# Tuning an antibody against a plasmid stabilisation system protein

The target is a plasmid stabilisation system protein from Bacteroidales, possibly a single domain of it.

Target sequence: MLSIKWSNRAVKEKSDILRYWVKRNGTETYSEKIEAETDKAINLIVENRLIGEKVKNRDNVRRLTVMHDYAIYYTVIKNNLYILSFWDNRQDPERLEL

Starting antibody Fv, numbered sequentially along each chain: VH: EVQLVESGGALVQPGRSLRLSCAASGFTFSTSSLHWVRQAPGKGLEWVSGINQRYGYIGYADSVKGRFTISRDNAKNSLYLQVNSLRAEDTALYYCVKVQRRGPWGSPDFGRLEYWGQGTLVTVSS VL: DIVMTQFPLSLPVTPGEPASISCRSSQSLAYDGDTQFLDWYLQKPGQSPQLLIYLASTRVSGVPDRFSGSGSGTDFTLKISRVEAEDVGVYYCMQSKKGYTFGQGTRLEIK

Predicted structure:
């Protein structure tokens, strides 16, 4: 079983997305869906580390889409799954700094 | 094991204030989504206010905005609703309500007001 | 604001027979076409409300399978395949897509 480690960046990125939707909607329900689908995606990675798409020009980094609009960028080192970024796919990809 | 116990309801005159309390146990209070829902006698349910620190969420129904203030004390595992400038139409049983996370990964399942207290009665009459 | 309308408001039923409660919203309760932010609650006499079904069709653990939810967009239905005496009370739908809004309630009674 992999130990799951979230980078400070990924935590902040996800938090900002979740808070945006709560403010926009006046409810927490869509943000809760994003969290649930994220947990499902992480479980898929734990079951199959290679499920994500290789990231060009980054050794040992993969991405897995969440709900079409988001992606998890991750790497596995020894027995640790590192979540490097939680990314809004609608942002300019040039802004992604791994 | 989730327990929510409301208190602070009373019979009061219009224009007065009350502080409603909800003592909580059996879950991680500080990261939980907590809400107040009221029910006027013989009437349906009305959402009043909600709070969740994880998302920076504080919300109010338009009917109470500016008069009611939701807050919490994580050290006491308690949710509060300060109800000011009370009107006759605020007469209701006030429920403390918790959103539950379900699923094997702790995933929240959404839009769910799953755990309800017994309520505390506020009666506003002249 | 999303308005929630329930039909019927009063529903007398003979035990063992089916019951059907409709809920209509003034706006679609989906964001991405498949997740419906609509829940169903039962308030039994003298009790606090209890959640029965969430996201239109998913039963809460422990809720009997005679309860089922269906629908999408603006039209939703709660069905009870065989009504039992313990099912009496007021049924509410609630939307949580934008704000929180309950329907007026449907009182189910044994006739």
């Amino acid at each position: 079983m992999l130990s799951i480690k979230w980078s400070n960046r990924a935590v902040k990125e996800k938090s900002d997305i979740l808070r945006y939707w709560v403010k926009r909607n006046g409810t927490e329900t869509y943000s809760e869906k994003i969290e649930a689908e994220t947990d499902k995606a992480i479980n898929l990675i734990v079951e199959n580390r290679l499920i994500g798409e290789k990231v060009k020009n980054r050794d040992n980094v993969r991405r897995l889409t969440v709900m079409h609009d988001y992606a998890i960028y991750y790497t596995v080192i020894k027995n640790n799954l590192y979540i490097l970024s939680f990314w809004d796919n609608r942002q300019d990809p040039e802004r992604l700094e791994l | 094991e989730v327990q929510l116990v409301e208190s602070g309801g009373a019979l009061v005159q219009p224009g007065r204030s009350l502080r409603l309390s909800c003592a909580a146990s059996g879950f991680t209070f500080s990261t939980s989504s907590l809400h107040w829902v009221r029910q006027a006698p013989g009437k349906g349910l009305e959402w009043v206010s909600g709070i969740n620190q994880r998302y920076g969420y504080i919300g109010y129904a338009d009917s109470v905005k500016g008069r009611f203030t939701i807050s919490r004390d994580n050290a006491k595992n308690s949710l509060y609703l300060q109800v000011n400038s009370l009107r006759a139409e605020d007469t209701a049983l006030y429920y403390c309500v918790k959103v539950q996370r379900r699923g094997p990964w702790g995933s929240p399942d959404f839009g769910r007001l799953e755990y309800w207290g017994q309520g505390t009665l506020v009666t506003v009459s002249s | 604001d999303i308005v929630m309308t329930q039909f019927p408001l009063s529903l007398p039923v003979t035990p063992g027979e089916p019951a059907s409660i409709s809920c209509r919203s003034s706006q679609s309760l989906a964001y991405d076409g498949d997740t419906q932010f609509l829940d169903w609650y039962l308030q039994k006499p003298g009790q606090s409300p209890q959640l029965l079904i969430y996201l239109a069709s998913t039963r809460v653990s422990g809720v009997p399978d005679r309860f089922s939810g269906s629908g999408s967009g603006t039209d939703f239905t709660l069905k009870i395949s065989r009504v039992e005496a313990e099912d009496v009370g007021v049924y509410y739908c609630m939307q949580s897509k934008k704000g929180y809004t309950f329907g007026q309630g449907t009182r189910l009674e044994i006739k």

All complexes here are computer models, so every binding outcome is a prediction rather than a measurement.

## Trial 1: heavy Tyr55→Lys

The starting antibody is our first template. With heavy Tyr55→Lys, is predicted binding tightened or loosened?

Result: Greatly loosened. In CDR-H2, the tyrosine lies against target Leu18, Val22, Glu28 and Ser31 and hydrogen-bonds to Glu32 and Glu35. Lysine suits those acids in charge but probably cannot replace the broad ring. The variant cannot be placed reliably, so its contacts are unknown.

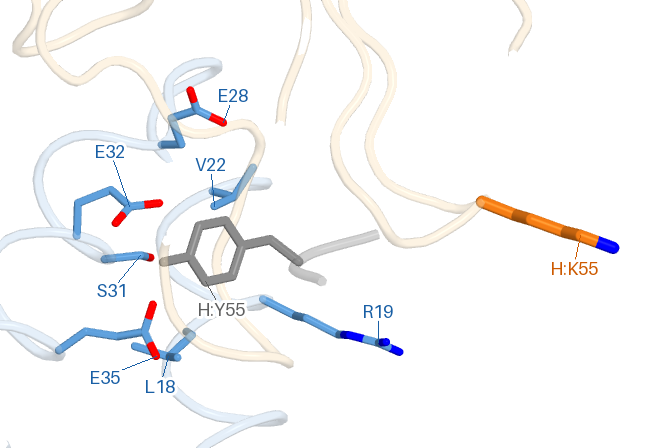
Heavy Tyr55→Lys laid onto the template's pose near target Leu18, Val22, Glu32 and Glu35, with the old side chain gray, the new one orange and the target blue. Each close-up shows one of several predicted models, with close polar atoms joined by dashes; the discussion ignores those that don't recur across predictions.

## Trial 2: heavy Gly56→Asn, light Tyr100→Ile

A colleague expects this pair to bind more poorly than the template. Do the predictions agree?

Result: Yes, far more poorly. Heavy Gly56 only grazes target Arg19, while light Tyr100, in CDR-L3, rests on target Thr27. The variant has no dependable pose, leaving either mutation a suspect.

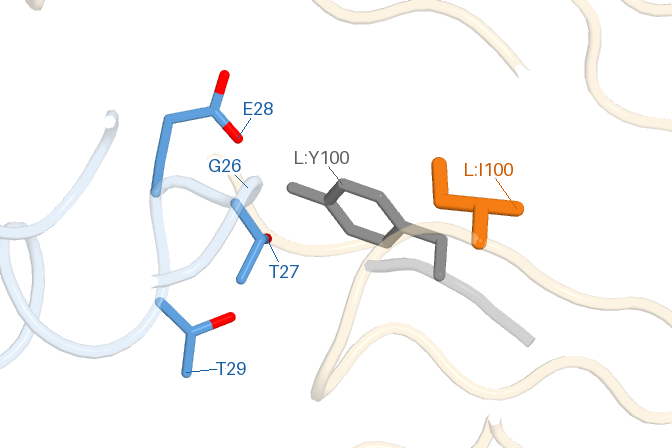
Light Tyr100→Ile beside target Gly26 to Thr29.

## Trial 3: heavy Arg54→Pro, light Phe37→Val

Does this pair help, hurt or leave predicted binding unchanged?

Result: It hurts badly. Heavy Arg54 forms a salt bridge with target Glu35, and light Phe37, in CDR-L1, covers target Thr29 and Tyr30. Proline lacks the charge and valine the reach, which may be why no trustworthy complex emerges.

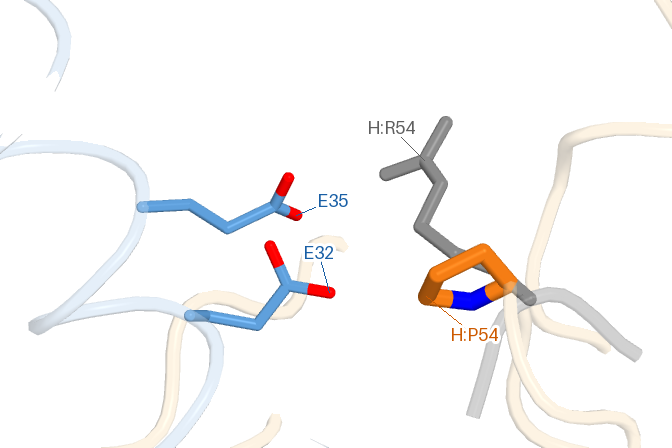
Heavy Arg54→Pro laid onto the template's pose near target Glu32 and Glu35.

## Trial 4: heavy Asn52→Ile, heavy Phe110→Leu

With these mutations, does modelled binding tighten or loosen?

Result: It tightens, and this becomes the template. Heavy 52 trades a hydrogen bond to target Glu28 for nonpolar contact with Val22, Thr27 and Glu28. In CDR-H3, Leu110 keeps target Glu32 and Lys33 but gives up Thr29 and Ala36.

Nearby, heavy Arg54 gains a salt bridge to target Glu32, and Arg102 pairs with Glu35 as Arg101 and Tyr55 release it. A snugger fit at heavy 52 is plausible, but neither mutation can claim sole credit.

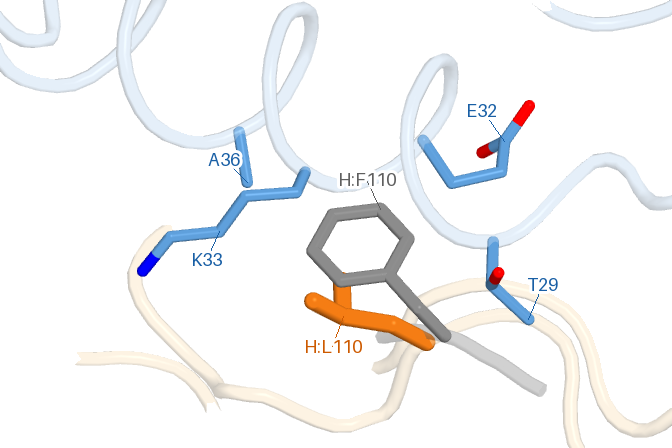
Heavy Phe110→Leu among target Thr29, Glu32, Lys33 and Ala36.

## Trial 5: heavy Ser33→Ala, light Phe37→Asp

Is it true, as my colleague thinks, that this variant is predicted to bind more poorly than the template?

Result: Yes, by a wide margin. Alanine lacks the hydroxyl with which heavy Ser33, in CDR-H1, bonds to target Glu28. Aspartate puts a charge where a ring met target Thr29 and Tyr30. Either could be costly, and the pose is too uncertain to tell.

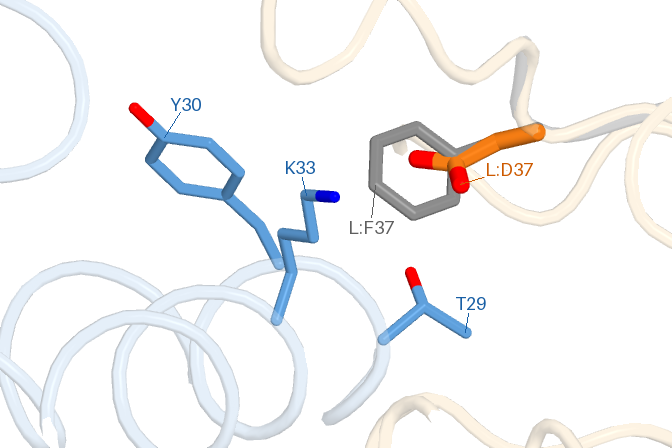
Light Phe37→Asp laid onto the template's pose near target Thr29, Tyr30 and Lys33.

## Trial 6: heavy Arg102→Met, light Phe37→Leu

How would you rate the predicted effect: helpful, harmful or neutral?

Result: Very harmful. Heavy Arg102 pairs with target Glu35 and Asp39, whereas neutral methionine only brushes Glu32 and Ala36. Light Leu37 still meets target Thr29 and Tyr30, but light Thr35 loses its hydrogen bond to target Lys33. The lost charge and the lost ring may both matter.

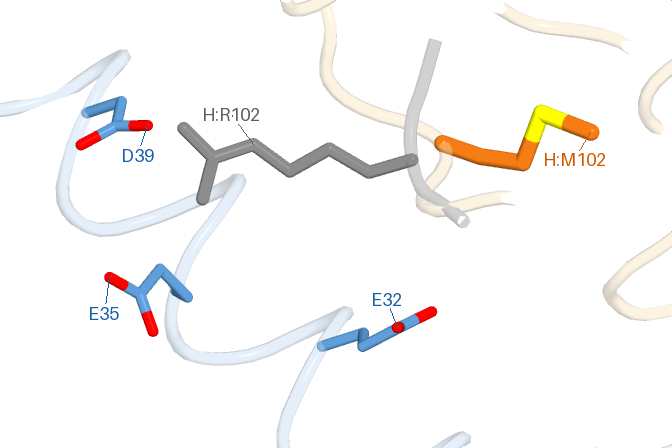
Heavy Arg102→Met near target Glu32, Glu35 and Asp39.

## Trial 7: heavy Tyr55→Met

With methionine here, is the modelled grip tighter or looser?

Result: Looser. Methionine keeps the contacts with target Leu18, Arg19 and Val22, but loses Glu28, Ser31 and the hydrogen bond to Glu32. Light Asp32 also ends up near the like-charged target Asp69. Together with the lysine result, this suggests that the site rewards a ring with a polar tip.

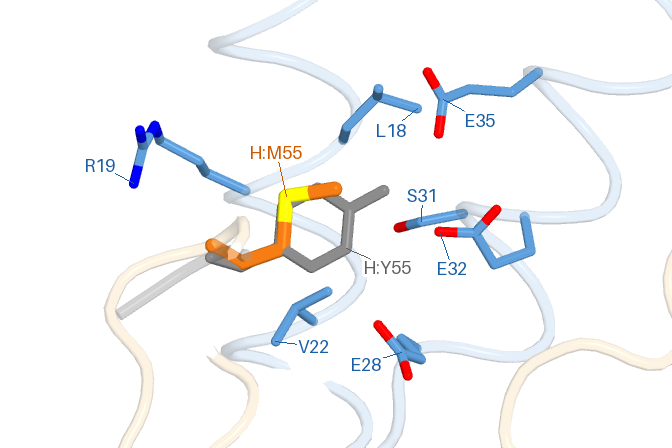
Heavy Tyr55→Met near target Leu18, Arg19, Val22 and Glu32.

## Trial 8: heavy Arg102→Leu, light Tyr31→Phe

My colleague expects weaker binding from this pair. Does the prediction bear that out?

Result: Yes, it is weaker. Heavy Leu102 gives up the salt bridges to target Glu35 and Asp39 and finds no lasting partner. In CDR-L1, Phe31 still touches target Trp21 and Tyr30 but has no hydroxyl for Asn25. Both mutations remove polar bonds, so the cost may be shared.

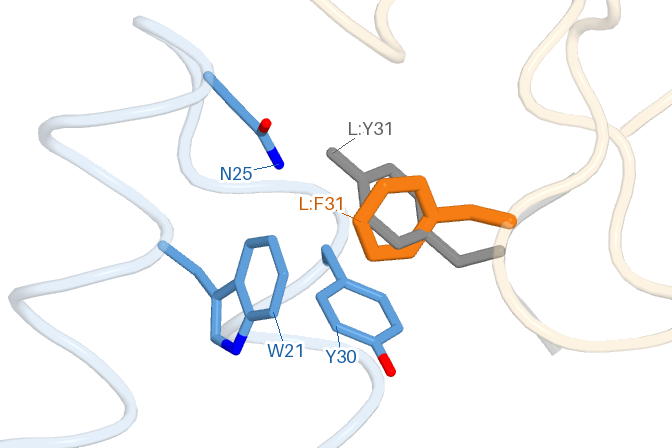
Light Tyr31→Phe beside target Trp21, Asn25 and Tyr30.

## Trial 9: light Tyr31→Thr, light Phe37→Met

Is this pair predicted to help, hurt or do neither?

Result: It hurts. Light Thr31 keeps target Tyr30 but loses Trp21 and Asn25. Light Met37 retains target Thr29 and Tyr30, yet, as with Leu37, the bond from light Thr35 to target Lys33 disappears. The rings may help position their neighbours.

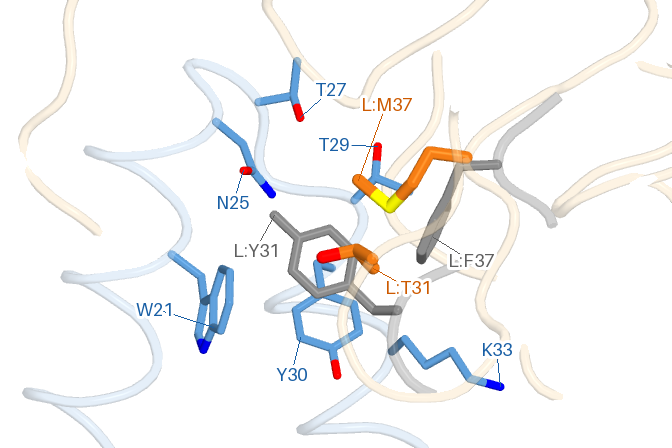
Light Tyr31→Thr and Phe37→Met near target Trp21, Asn25, Thr29 and Tyr30.

## Trial 10: heavy Trp105→Thr

With threonine at this CDR-H3 position, is predicted binding tightened or loosened?

Result: Tightened, and the mutation joins the template. Tryptophan leans on target Asp39 and Asn43, while threonine makes no stable contact, and heavy Arg102 loses its bridge to target Glu35. The contacts do not explain the gain. Perhaps the bulky ring sits awkwardly on that polar surface.

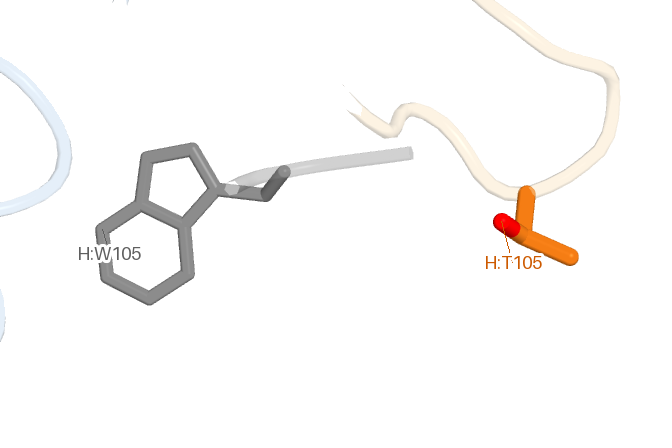
Heavy Trp105→Thr, with the old binder laid onto the new pose and no target residue close enough to draw.

## Trial 11: light Thr35→Ser, light Gly99→Ser

Would you side with a colleague who expects these serines to weaken modelled binding?

Result: The prediction does. Light Ser35 keeps the hydrogen bond to target Lys33 but, lacking threonine's methyl, no longer nestles against it. Light Ser99 preserves the backbone bond to target Asn25. The missing methyl is the visible loss, though replacing glycine might also strain CDR-L3.

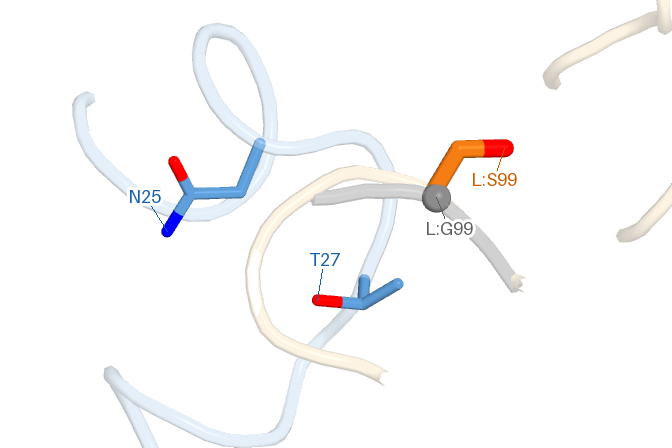
Light Gly99→Ser near target Asn25 and Thr27.

## Trial 12: heavy Ser33→Gly, heavy Gly111→Asp

What is your rating for predicted binding: helps, hurts or neutral?

Result: Hurts. Heavy Gly33 cannot make serine's hydrogen bond to target Glu28. Heavy Gly111 skims target Glu28, Thr29 and Glu32, whereas aspartate holds no contact, possibly repelled by those acids. Heavy Ile52 also slips off target Val22 and Thr27.

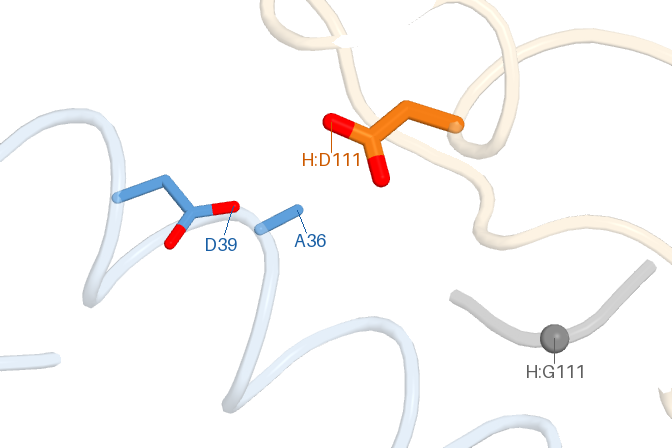
Heavy Gly111→Asp near target Ala36 and Asp39, with the old binder laid onto the new pose.

## Trial 13: light Ser96→Lys, light Tyr100→Asn

With these CDR-L3 mutations, does computed binding tighten or loosen?

Result: It loosens. Light Lys96 keeps the backbone bonds to target Thr27 and Thr29, but Asn100 scarcely reaches Thr27, which tyrosine covered. Heavy Arg54 and Tyr55 also lose their bonds to target Glu32. The missing ring is a plausible cause, though it is not tested alone.

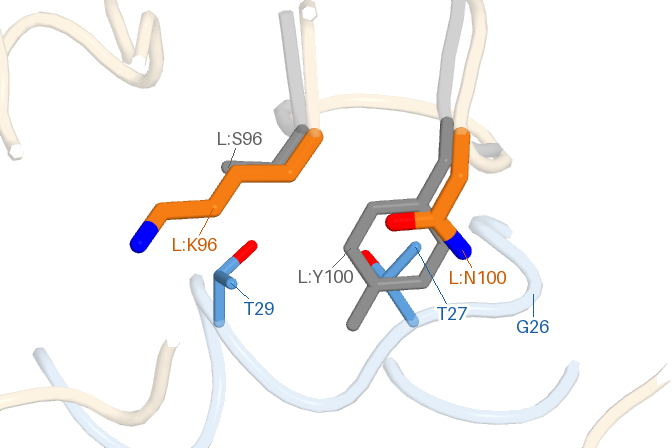
Light Ser96→Lys and Tyr100→Asn around target Gly26, Thr27 and Thr29.

## Trial 14: heavy Ile52→Ser, heavy Arg54→Lys

Is my colleague's hunch, that this variant binds more poorly than the template, supported by the prediction?

Result: It is. Heavy Ser52 hydrogen-bonds to target Glu28, as the original asparagine did, but abandons Val22 and Thr27. Heavy Lys54 bridges to target Glu35 but not Glu32. The new hydrogen bond apparently cannot repay these losses.

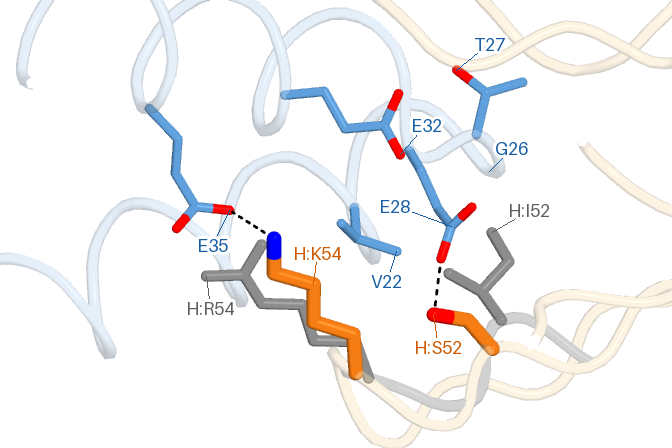
Heavy Ile52→Ser and Arg54→Lys near target Val22, Thr27, Glu28, Glu32 and Glu35.

## Trial 15: heavy Arg54→Tyr, light Tyr31→Phe

Is the predicted effect helpful, harmful or neutral?

Result: Strongly harmful. Heavy Tyr54 forfeits the salt bridges to target Glu32 and Glu35 and hardly meets Glu35 at all. Light Phe31 stays against target Trp21 and Tyr30 but again cannot hydrogen-bond to Asn25. As with proline, removing the charge at heavy 54 accompanies a large drop, although neither mutation is isolated.

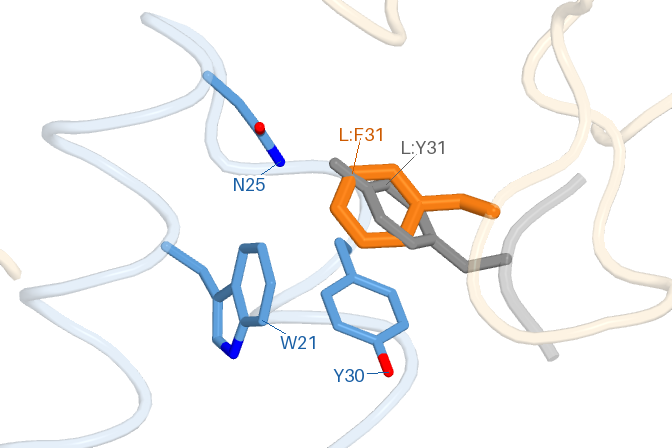
Light Tyr31→Phe against target Trp21, Asn25 and Tyr30.

## Trial 16: heavy Arg54→Lys, heavy Gly111→Ser

With this pair, is modelled binding tightened or loosened?

Result: Tightened, and both mutations enter the template. Heavy Lys54 now bridges to both target Glu32 and Glu35, and the small, uncharged heavy Ser111 settles against target Glu28. The credit cannot be divided, but lysine's presence here points toward Ser52 as the liability in trial 14.

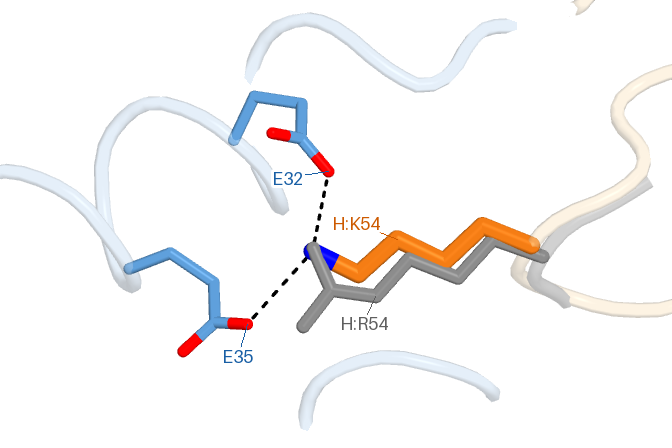
Heavy Arg54→Lys beside target Glu32 and Glu35.

## Trial 17: heavy Gly56→Asn

A colleague expects this mutation alone to weaken predicted binding. What is your opinion?

Result: Binding is predicted to be comparable, and the template stays. Glycine only grazes target Arg19, and asparagine finds no steady partner. This tolerance suggests that light Tyr100→Ile drove the drop in trial 2, although the template has since changed.

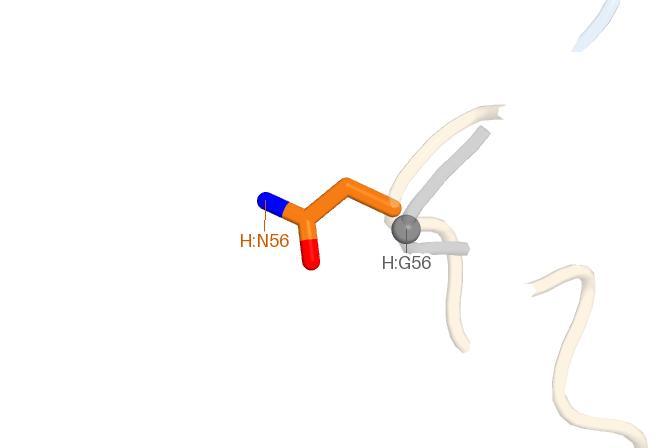
Heavy Gly56→Asn, with no target residue close enough to draw.

## The final design

The best design comes from trial 16 and carries heavy Asn52→Ile, Arg54→Lys, Trp105→Thr, Phe110→Leu and Gly111→Ser. Its interface is modelled with confidence, and it is predicted to bind far better than the starting antibody.

Final sequence: VH: EVQLVESGGALVQPGRSLRLSCAASGFTFSTSSLHWVRQAPGKGLEWVSGIIQKYGYIGYADSVKGRFTISRDNAKNSLYLQVNSLRAEDTALYYCVKVQRRGPTGSPDLSRLEYWGQGTLVTVSS VL: DIVMTQFPLSLPVTPGEPASISCRSSQSLAYDGDTQFLDWYLQKPGQSPQLLIYLASTRVSGVPDRFSGSGSGTDFTLKISRVEAEDVGVYYCMQSKKGYTFGQGTRLEIK

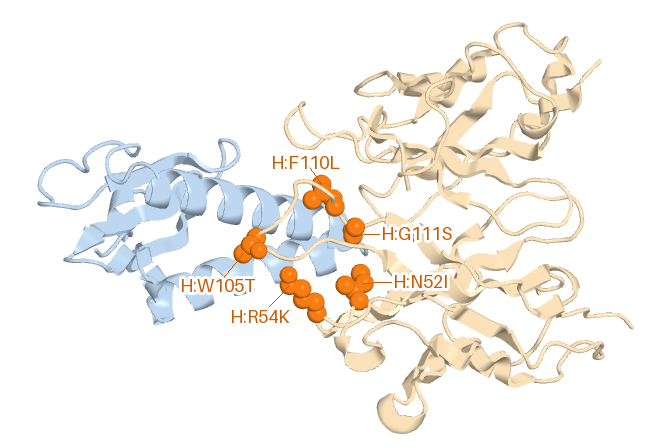
The final complex, with the target pale blue, the binder pale orange and the changed side chains as orange spheres.

## What this target wants

Facing the target's acidic Glu28, Glu32 and Glu35, the predictions favor positive charge at heavy 54 and 101, and small hydroxyl side chains at heavy 33 and 111. Around target Val22 they favor nonpolar Ile52 and aromatic Tyr55 on the heavy chain. Heavy Leu110 and light Thr35 meet target Lys33, and threonine is preferred to tryptophan at heavy 105.

On the light chain, the models favor rings: Tyr31 for target Trp21, Asn25 and Tyr30, Phe37 for Thr29 and Tyr30, and Tyr100 for Thr27. The CDR-L3 backbone holds the target's turn from Asn25 to Thr29.

The predictions argue against replacing these rings, neutralizing heavy 54 or 102, removing the hydroxyl at heavy 33, or placing an acid at heavy 111. Most of that evidence comes from paired mutations, so it is firmest for heavy 55 and 105, where the effects are seen alone.